Nanobody design against a ribbon-helix-helix domain-containing protein from Rhodospirillales

Target sequence: MLKIVCGEKPLSHRFQNIQSRLQSRNVTICGHRTSLRLEGDVWSALEEICIRENKSVHAVCELIEERRVGSSRTAAVRAYILTYFRAAASESGHVQAGHGSMKQVKNQAPASDQTCVNTEIRVNL

Starting nanobody (both chains are numbered sequentially): EVQLVESGGGVVQPGGSLRLSCVASRIAISDAAMAWYRQTPGNQRDWLATIFSNDNTTYADSVKGRFTVSRDNAKNTVYLQMNSLRPEDTALYYCRDMYHDYWGQGTLVTVSS

Here is the predicted structure of the unmutated complex.
Amino acid sequence: MLKIVCGEKPLSHRFQNIQSRLQSRNVTICGHRTSLRLEGDVWSALEEICIRENKSVHAVCELIEERRVGSSRTAAVRAYILTYFRAAASESGHVQAGHGSMKQVKNQAPASDQTCVNTEIRVNL
Amino acid sequence: EVQLVESGGGVVQPGGSLRLSCVASRIAISDAAMAWYRQTPGNQRDWLATIFSNDNTTYADSVKGRFTVSRDNAKNTVYLQMNSLRPEDTALYYCRDMYHDYWGQGTLVTVSS
């Protein structure tokens, strides 16, 4: 029985799942409903902060607003999210995540059932 | 008034499976982040799993590989499939809307031989 091994793709597939389309959602800040436009993966990052802090999206947005100075609301939210996750970063974490290897090109074996049309790495002189 | 109603709890033997449901009313879960928690007497609610607004999922280490969160937007329902259940999974299980901070009333799961 031949098996197709097309599922062992490299780190490059992680970039195909990035959701960067802007999405508008209503949040309540200090009793006022307002709309934020953030990329899909930015919304998900904010939602993760909410889980970690045991707070709602509205509550976290309100805390960010209390500290906002001189920027748009969306810029303040994005900056807070970036700072939040960077504060947890470590050198061992970067290594475990494979950081420093974005140049890799996947080489694969042909499949037999439904052929994965494939490439070989070629070395030029 | 927004309500989240959990169901599907019950008594099951170790190694068994259950599927919990959380039906939402008066909110659409399609753009929400929804989470499952559990609570034993005298303890805080423990986070278990989240399905994010983009349908990505995350799990606590204690349930990773055994539990699966999913949703059906047409039924406005979030699910928690629980496999390989252990006695320490015995708890009251809650779903939570992370945007408006709504909680359900909980459904009891008992794992005992």
């Amino acid at each position: 029985m031949l098996k197709i091994v097309c599922g062992e793709k490299p780190l490059s597939h992680r970039f195909q799942n990035i959701q960067s389309r802007l999405q508008s959602r209503n949040v309540t800040i200090c009793g006022h409903r307002t709309s934020l436009r953030l990329e899909g993966d930015v919304w998900s990052a904010l939602e993760e902060i909410c889980i970690r802090e045991n707070k709602s999206v509205h509550a976290v947005c309100e805390l960010i607003e209390e500290r906002r100075v001189g920027s748009s609301r969306t810029a303040a939210v994005r900056a807070y999210i970036l700072t939040y996750f960077r504060a947890a970063a470590s050198e061992s974490g970067h290594v475990q995540a494979g950081h420093g290897s974005m140049k890799q090109v996947k080489n694969q074996a042909p499949a037999s059932d439904q052929t994965c049309v494939n490439t070989e790495i070629r070395v030029n002189l | 008034e927004v309500q989240l109603v959990e169901s599907g709890g019950g008594v099951v033997q170790p190694g068994g499976s259950l599927r919990l449901s959380c039906v939402a009313s008066r909110i659409a879960i399609s753009d929400a982040a929804m989470a499952w928690y559990r609570q034993t007497p005298g303890n805080q609610r423990d986070w278990l799993a989240t399905i994010f607004s983009n349908d990505n999922t995350t799990y606590a280490d204690s349930v990773k590989g055994r539990f699966t969160v999913s949703r059906d937007n047409a039924k406005n329902t979030v699910y928690l499939q629980m496999n390989s259940l252990r006695p320490e999974d015995t708890a009251l299980y809650y779903c939570r809307d992370m945007y408006h901070d709504y909680w359900g009333q909980g459904t009891l799961v008992t794992v005992s031989s």

All structures and outcomes here are computed, and none has been measured.

Round 1. Problem: Does Tyr99Pro+Asp101Glu, in the binder's CDR3, weaken predicted binding? Solution: Yes, severely, and no reliable pose emerges. In the starting template, Tyr99 hydrogen-bonds to target Arg25 and Glu47, packs against both and Val57, and makes a backbone hydrogen bond to target His58. Asp101 rests on target Ser56. Proline lacks both the aromatic side chain and a backbone NH, a plausible cause, though Glu101 may share the blame.

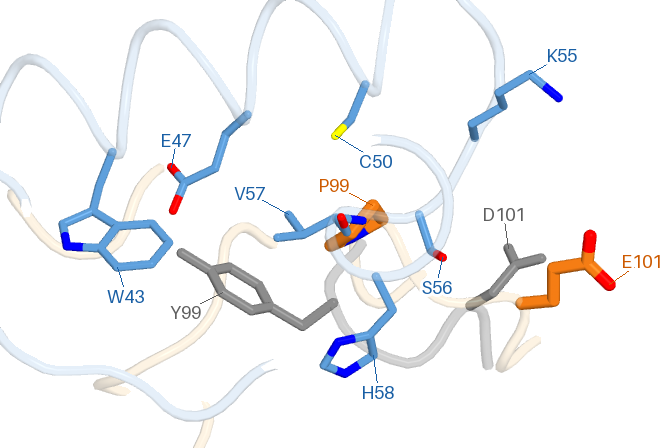
Tyr99Pro+Asp101Glu laid onto the template's pose near target Trp43, Glu47, Ser56, Val57 and His58, with old side chains gray, new ones orange and target residues blue. Throughout, dashed lines are the polar contacts of just the one model drawn; the text counts only contacts that most of the models share.

Round 2. Problem: Could you say whether Ala32Leu, in CDR1, tends to improve or spoil predicted binding? Solution: It improves it greatly, and this variant becomes the template. Neither alanine nor leucine touches the target steadily, so the contacts do not explain the gain. The larger hydrophobic side chain might support the binder's own loop.

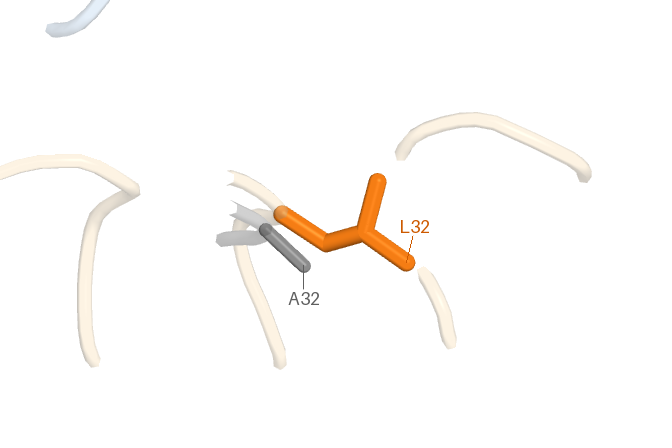
Ala32Leu, with no target residue close enough to be drawn.

Round 3. Problem: If you tried Asp101Pro in CDR3, what would you anticipate for binding? Solution: A steep predicted decline, with no trustworthy pose, so the template stays. Asp101 only packs against target Ser56, which seems little to lose. Proline's restricted backbone may distort the neighbouring stretch of CDR3 that grips the target.

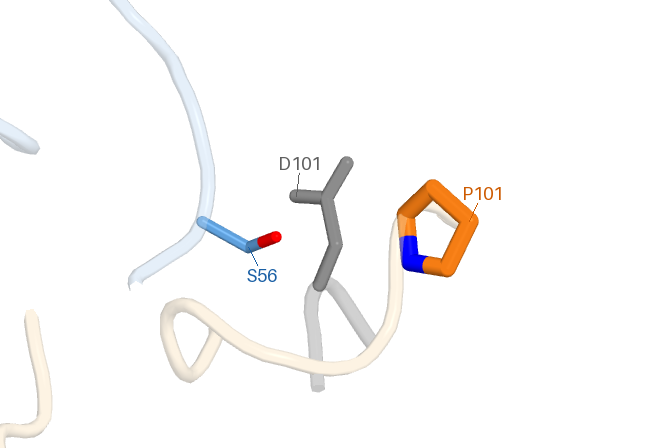
Asp101Pro laid onto the template's pose beside target Ser56.

Round 4. Problem: How does Phe52Met+Arg96Lys+Tyr99Phe affect modelled recognition of the target? Solution: Recognition suffers badly, and the binder cannot be placed with confidence. In the template, CDR2's Phe52 lies against target Glu47 and Glu48, while CDR3's Arg96 hydrogen-bonds to target Asn54. Lysine offers fewer hydrogen-bonding options than arginine, and Phe99 lacks the hydroxyl that can bond to target Arg25 and Glu47. Any of the three could be responsible.

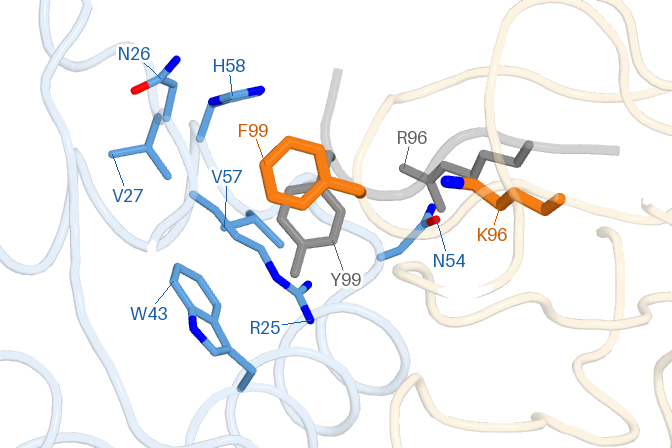
Tyr99Phe and Arg96Lys with target Arg25, Trp43, Asn54, Val57 and His58.

Round 5. Problem: Does the Phe52Leu+His100Asp variant lose or gain predicted affinity relative to the template? Solution: It loses affinity and is set aside. Where Phe52 packs against target Glu47 and Glu48, the smaller leucine only grazes them and Ser44. In CDR3, Asp100 replaces packing against target His58 with a hydrogen bond. Looser CDR2 packing may be the cost, but the substitutions are not separated.

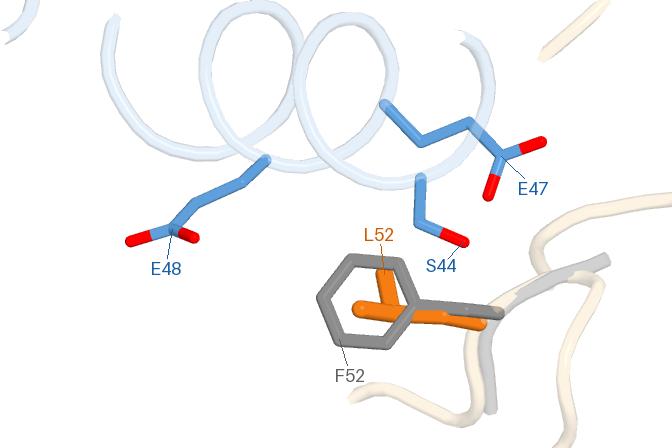
Phe52Leu beside target Ser44, Glu47 and Glu48.

Round 6. Problem: Is Thr58Arg+His100Asp expected to weaken binding? Solution: No, predicted binding looks unaffected, and the template is retained. CDR2's Thr58 has no lasting contact, whereas arginine packs against target Glu48 and forms a salt bridge with it. Asp100 keeps the packing on target His58, adding a hydrogen bond to it and a salt bridge to target Arg33. Arg58 also approaches the positively charged target Arg52, which may offset these additions.

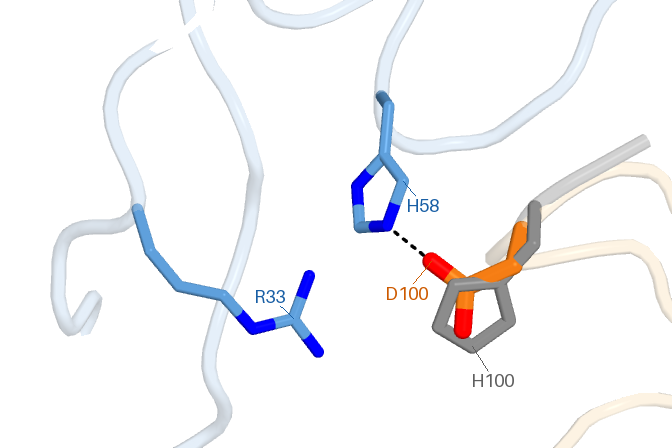
His100Asp with target Arg33 and His58.

Round 7. Problem: Would Ser53Thr+Tyr99Arg+Asp101Thr tend to improve or spoil binding? Solution: It is predicted to spoil it badly, leaving no dependable pose, and is dropped. CDR2's Ser53 hydrogen-bonds to target Arg25 and Glu47, and threonine adds a methyl group there. Arg99 replaces a ring packed against target Arg25, Trp43, Glu47 and Val57 with a positive charge that Arg25 could repel. Thr101 alters the residue beside target Ser56. Their separate effects are unknown.

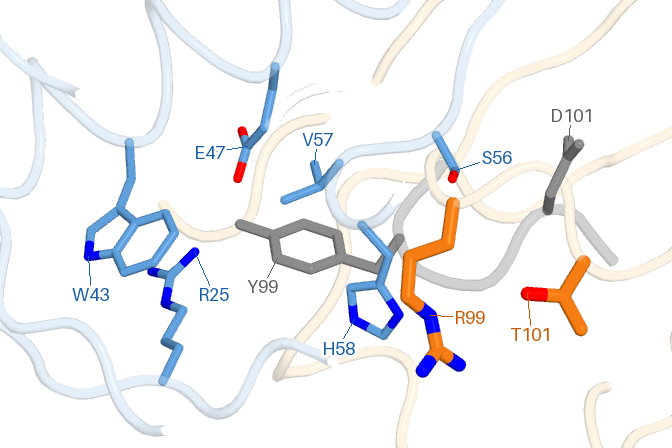
Tyr99Arg and Asp101Thr laid onto the template's pose near target Arg25, Trp43, Glu47, Ser56 and Val57.

Round 8. Problem: What outcome for binding would you anticipate from Asn54His+Arg96Ile+Asp101Phe? Solution: A large predicted decline, with no credible pose, so the template stands. The binder's Asn54, in CDR2, only brushes target Asp41 and Ser44 in this template. Isoleucine cannot reproduce Arg96's hydrogen bond to target Asn54, and Phe101 brings a bulky ring to the position beside target Ser56. The missing hydrogen bond is one possible cause.

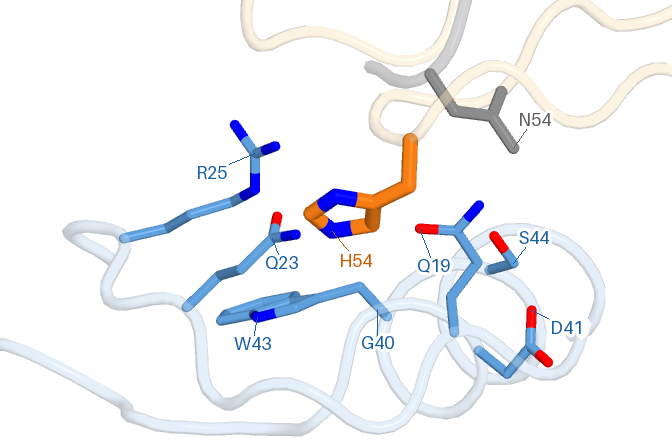
Asn54His near target Gln19, Gln23, Asp41 and Ser44.

Round 9. Problem: What does Phe52Glu+Arg96Leu+Tyr99Leu do to modelled recognition? Solution: Recognition suffers greatly, no convincing pose is found, and the variant is discarded. Glu52 puts a negative charge where phenylalanine lies against the acidic target Glu47 and Glu48. The leucine side chains cannot supply Arg96's hydrogen bond to target Asn54 or Tyr99's to target Arg25 and Glu47. Repulsion and lost bonds could both contribute.

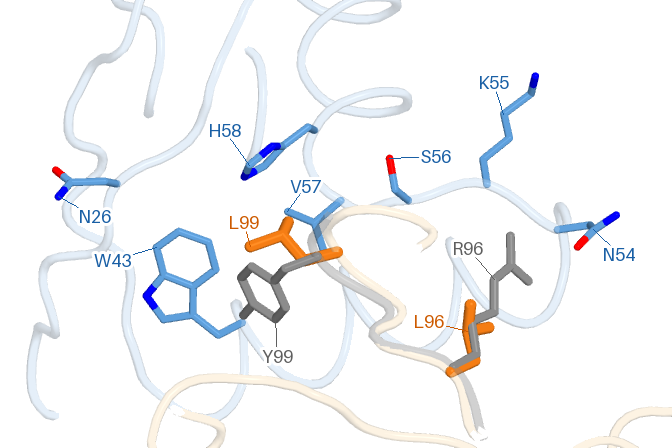
Tyr99Leu and Arg96Leu laid onto the template's pose near target Trp43, Asn54, Val57 and His58.

Round 10. Problem: Is Thr50Val+Phe52Leu+Thr58Arg, all in CDR2, predicted to lose or gain affinity? Solution: It gains affinity and becomes the template. Val50 packs against target Ile51 as threonine does, but offers it a wholly nonpolar surface. Leu52 sits against target Ser44 and Glu48 instead of Glu47 and Glu48, and Arg58 adds a salt bridge to Glu48. The binder's Asn54 also gains a hydrogen bond to target Asp41. Leu52 and Arg58 have each appeared before without a gain, so either Val50 or the combination may matter.

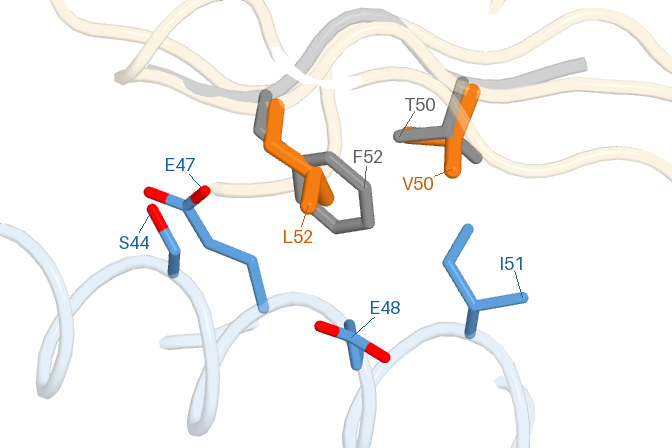
Phe52Leu and Thr50Val with target Ser44, Glu47, Glu48 and Ile51.

Round 11. Problem: Does Asn54Tyr+Asp101Phe weaken predicted binding? Solution: Yes, it does, and the template stays. Tyr54 trades asparagine's hydrogen bonds to target Asp41 and Ser44 for packing against target Gln19, Gln23 and Gly40. Phe101 touches target Lys55 as well as Ser56. Tyr99 gains a backbone bond to target His58 but leaves target Trp43, and Leu52 leaves target Ser44. The new packing apparently fails to repay these losses.

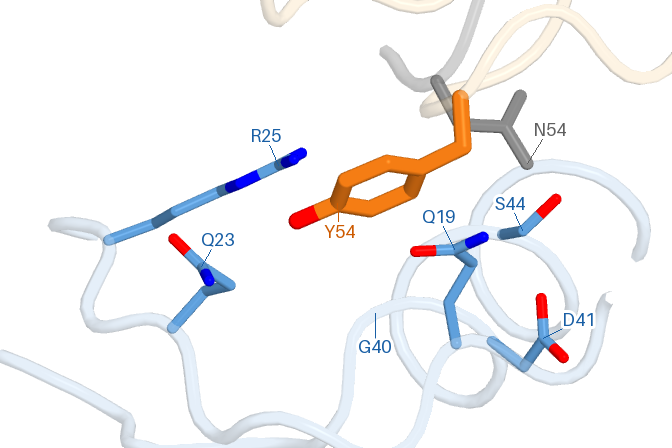
Asn54Tyr near target Gln19, Gln23, Gly40, Asp41 and Ser44.

Round 12. Problem: Could you say whether Leu52Gly+Ser53Tyr+Arg58His tends to improve or spoil predicted binding? Solution: It tends to spoil it and is not kept. Gly52 gives up packing on target Ser44 and Glu48, and the binder's His58 loses the Glu48 salt bridge. Tyr53 keeps a backbone bond to target Glu47 but swaps serine's side-chain hydrogen bonds for packing on target Gln19, Gln23, Gly40 and Trp43. The binder's Asn54 loses both its hydrogen bonds. New bonds from binder Asn56 to target Ser44 and from Tyr99's backbone to target His58 seem insufficient compensation.

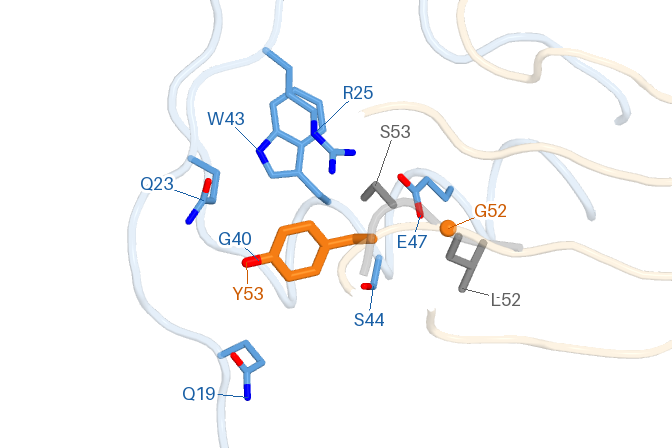
Ser53Tyr and Leu52Gly near target Gln19, Gln23, Gly40, Trp43, Ser44 and Glu47.

Round 13. Problem: If you tried Ser53Leu alone, what would you anticipate for binding? Solution: A sharp predicted decline, with no reliable pose, so the template is unchanged. Leucine cannot make the serine hydroxyl's hydrogen bonds to target Arg25 and Glu47, and it probably suits these charged neighbours poorly. Size alone is an incomplete explanation, since the larger Tyr53 retains a pose in round 12, albeit beside Gly52.

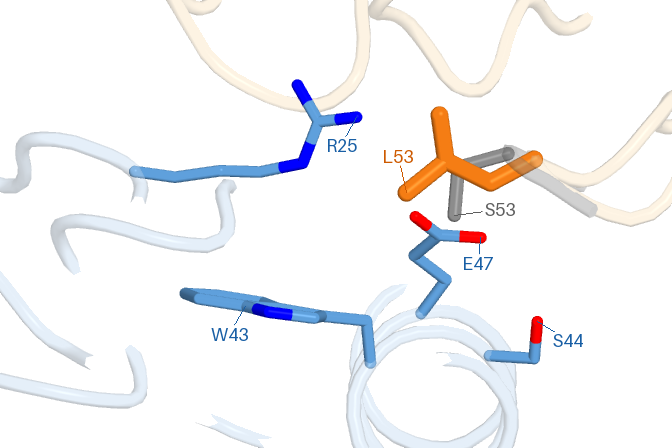
Ser53Leu with target Arg25, Trp43, Ser44 and Glu47.

Round 14. Problem: How does Val50Thr+Arg96Ser affect modelled recognition? Solution: Recognition suffers heavily, and the variant is rejected. Thr50 still packs on target Ile51, but the short Ser96 loses arginine's hydrogen bond to target Asn54. The pose shifts, Leu52 leaves target Ser44 and Glu48, and Ser53 loses its bond to target Arg25, while binder Asn54, Arg58 and Tyr99 pick up other packing. Earlier templates accommodate Thr50, making Arg96Ser the likelier cause, though it is not isolated.

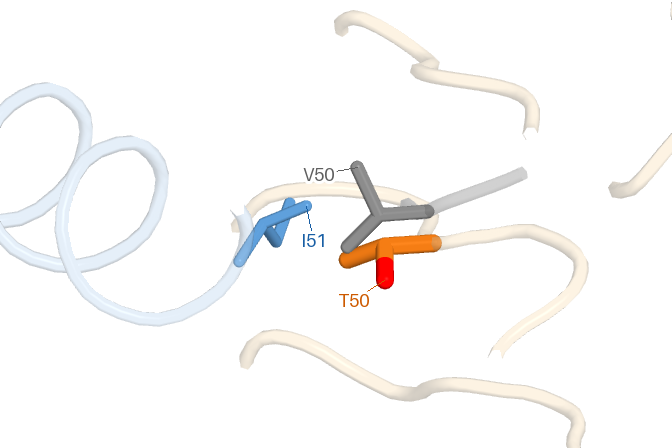
Val50Thr beside target Ile51.

Round 15. Problem: Does Tyr99Trp+His100Asp lose or gain predicted affinity against the template? Solution: It gains affinity and becomes the template. Like tyrosine, Trp99 packs on target Arg25, Trp43 and Val57 and hydrogen-bonds to target Glu47. It adds a backbone bond to target His58, and Asp100 hydrogen-bonds to that histidine instead of packing on it. Positions 99 and 53 both lose their bonds to target Arg25, and position 99 its packing on Glu47. The broad indole ring may fit this site better, but the credit belongs to the pair.

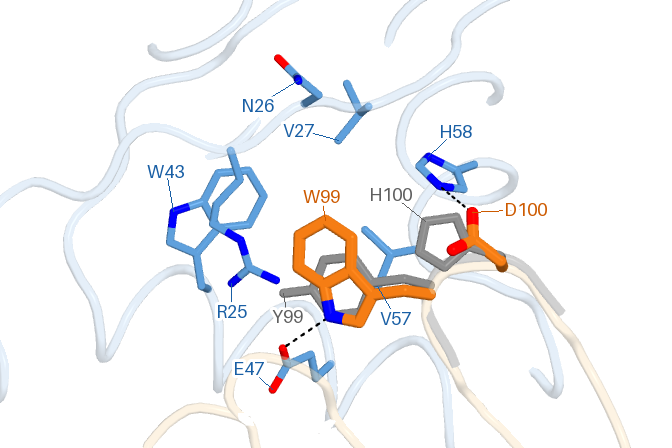
Tyr99Trp+His100Asp with target Arg25, Trp43, Glu47, Val57 and His58.

Round 16. Problem: Is Arg58Ser+Asp100Ser+Asp101Asn expected to weaken binding? Solution: Yes, predicted binding weakens, and the template holds. Ser58 loses the packing and salt bridge with target Glu48, and Ser100 loses the hydrogen bond to target His58. Ser100 and Asn101 merely skim target Ser56, while Leu52 slips off target Ser44. The neutral replacements apparently give up useful contacts for little return.

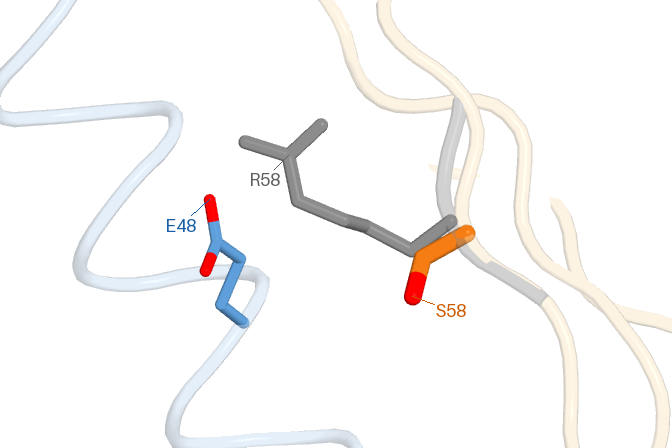
Arg58Ser beside target Glu48.

Round 17. Problem: Would Asp31Glu+Leu32Ala+Ala35Asn, in CDR1, tend to improve or spoil binding? Solution: It is predicted to spoil it greatly and is dropped. Glu31 lacks Asp31's backbone bond to target Arg25, Ala32 loses leucine's faint touch there, and position 35 still only brushes target Ile51. CDR3 loses Arg96's bond to target Asn54 and Met98's backbone pairing with target Val57, although Met98 gains packing on target Glu47. Leu52 leaves target Ser44, and Arg58 nears the like-charged target Arg52. Undoing round 2's substitution probably contributes.

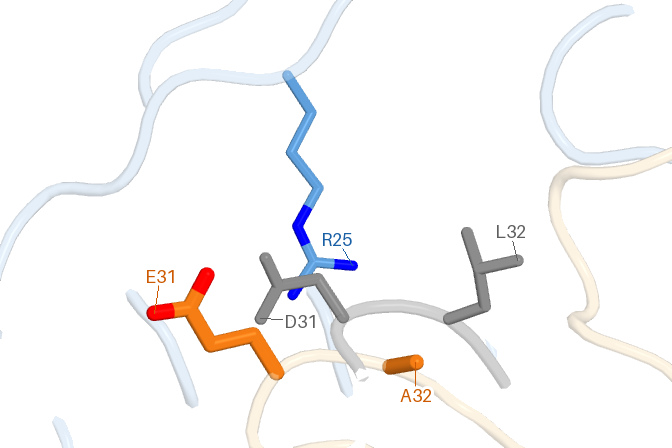
Asp31Glu and Leu32Ala near target Arg25.

Round 18. Problem: What would you anticipate for binding with Trp99His? Solution: A predicted decline, so tryptophan stays. Histidine keeps the hydrogen bond to target Glu47 and packs on it and Val57. It loses the packing on target Arg25 and Trp43 and the backbone bond to target His58. This single substitution suggests that the site rewards a broad ring as well as a hydrogen-bond donor.

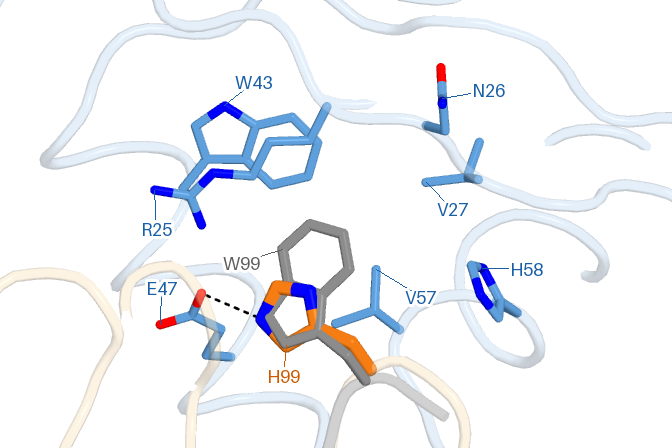
Trp99His with target Arg25, Trp43, Glu47, Val57 and His58.

Round 19. Problem: What does Val50Thr+Arg58His+Asp100Glu do to modelled recognition? Solution: Recognition suffers, and the template is retained. Thr50 still packs on target Ile51, and Glu100 preserves the hydrogen bond to target His58. The binder's His58, shorter than arginine and mostly uncharged, scarcely reaches target Glu48. The lost salt bridge is the clearest change, though a more polar position 50 may also count.

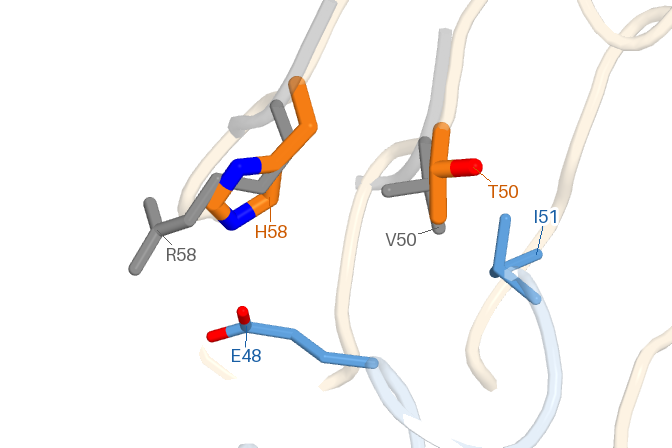
Arg58His and Val50Thr with target Glu48 and Ile51.

The best design overall comes from round 15 and carries Ala32Leu+Thr50Val+Phe52Leu+Thr58Arg+Tyr99Trp+His100Asp. It is predicted to bind far better than the start, with a confidently modelled interface.

Final sequence: EVQLVESGGGVVQPGGSLRLSCVASRIAISDLAMAWYRQTPGNQRDWLAVILSNDNTRYADSVKGRFTVSRDNAKNTVYLQMNSLRPEDTALYYCRDMWDDYWGQGTLVTVSS

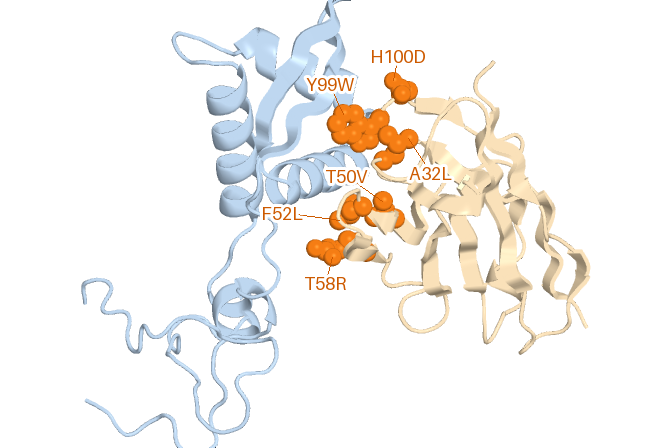
The whole final complex, with the target pale blue, the binder pale orange and side chains that differ from the start as orange spheres.

The predictions favor a binder that covers the target helix bearing Ser44, Glu47, Glu48 and Ile51 and extends to target Arg25 and residues 54 to 58. In CDR3, they favor a broad aromatic hydrogen-bond donor at 99, with tryptophan in the best design, and Arg96 bonding to target Asn54. Met98, never varied, packs on target Cys50 and Ile51 and pairs with Val57's backbone. Asp100 bonds to target His58, and Asp101 rests on target Ser56.

In CDR2, they favor small polar side chains at 53 and 54, facing target Asp41, Ser44 and Glu47. They also favor, as a set, nonpolar Val50 beside framework Trp47 on target Ile51, Leu52 against the helix, and Arg58 paired with target Glu48. In CDR1, Leu32 brings a large predicted gain despite minimal contact.

The predictions argue against proline at 101, leucine at 53 and histidine at 99, each tested alone. Less certainly, because other substitutions accompany them, they argue against replacing Arg96, removing the ring at 99, enlarging binder Asn54, or putting an acid at 52 beside the target's glutamates.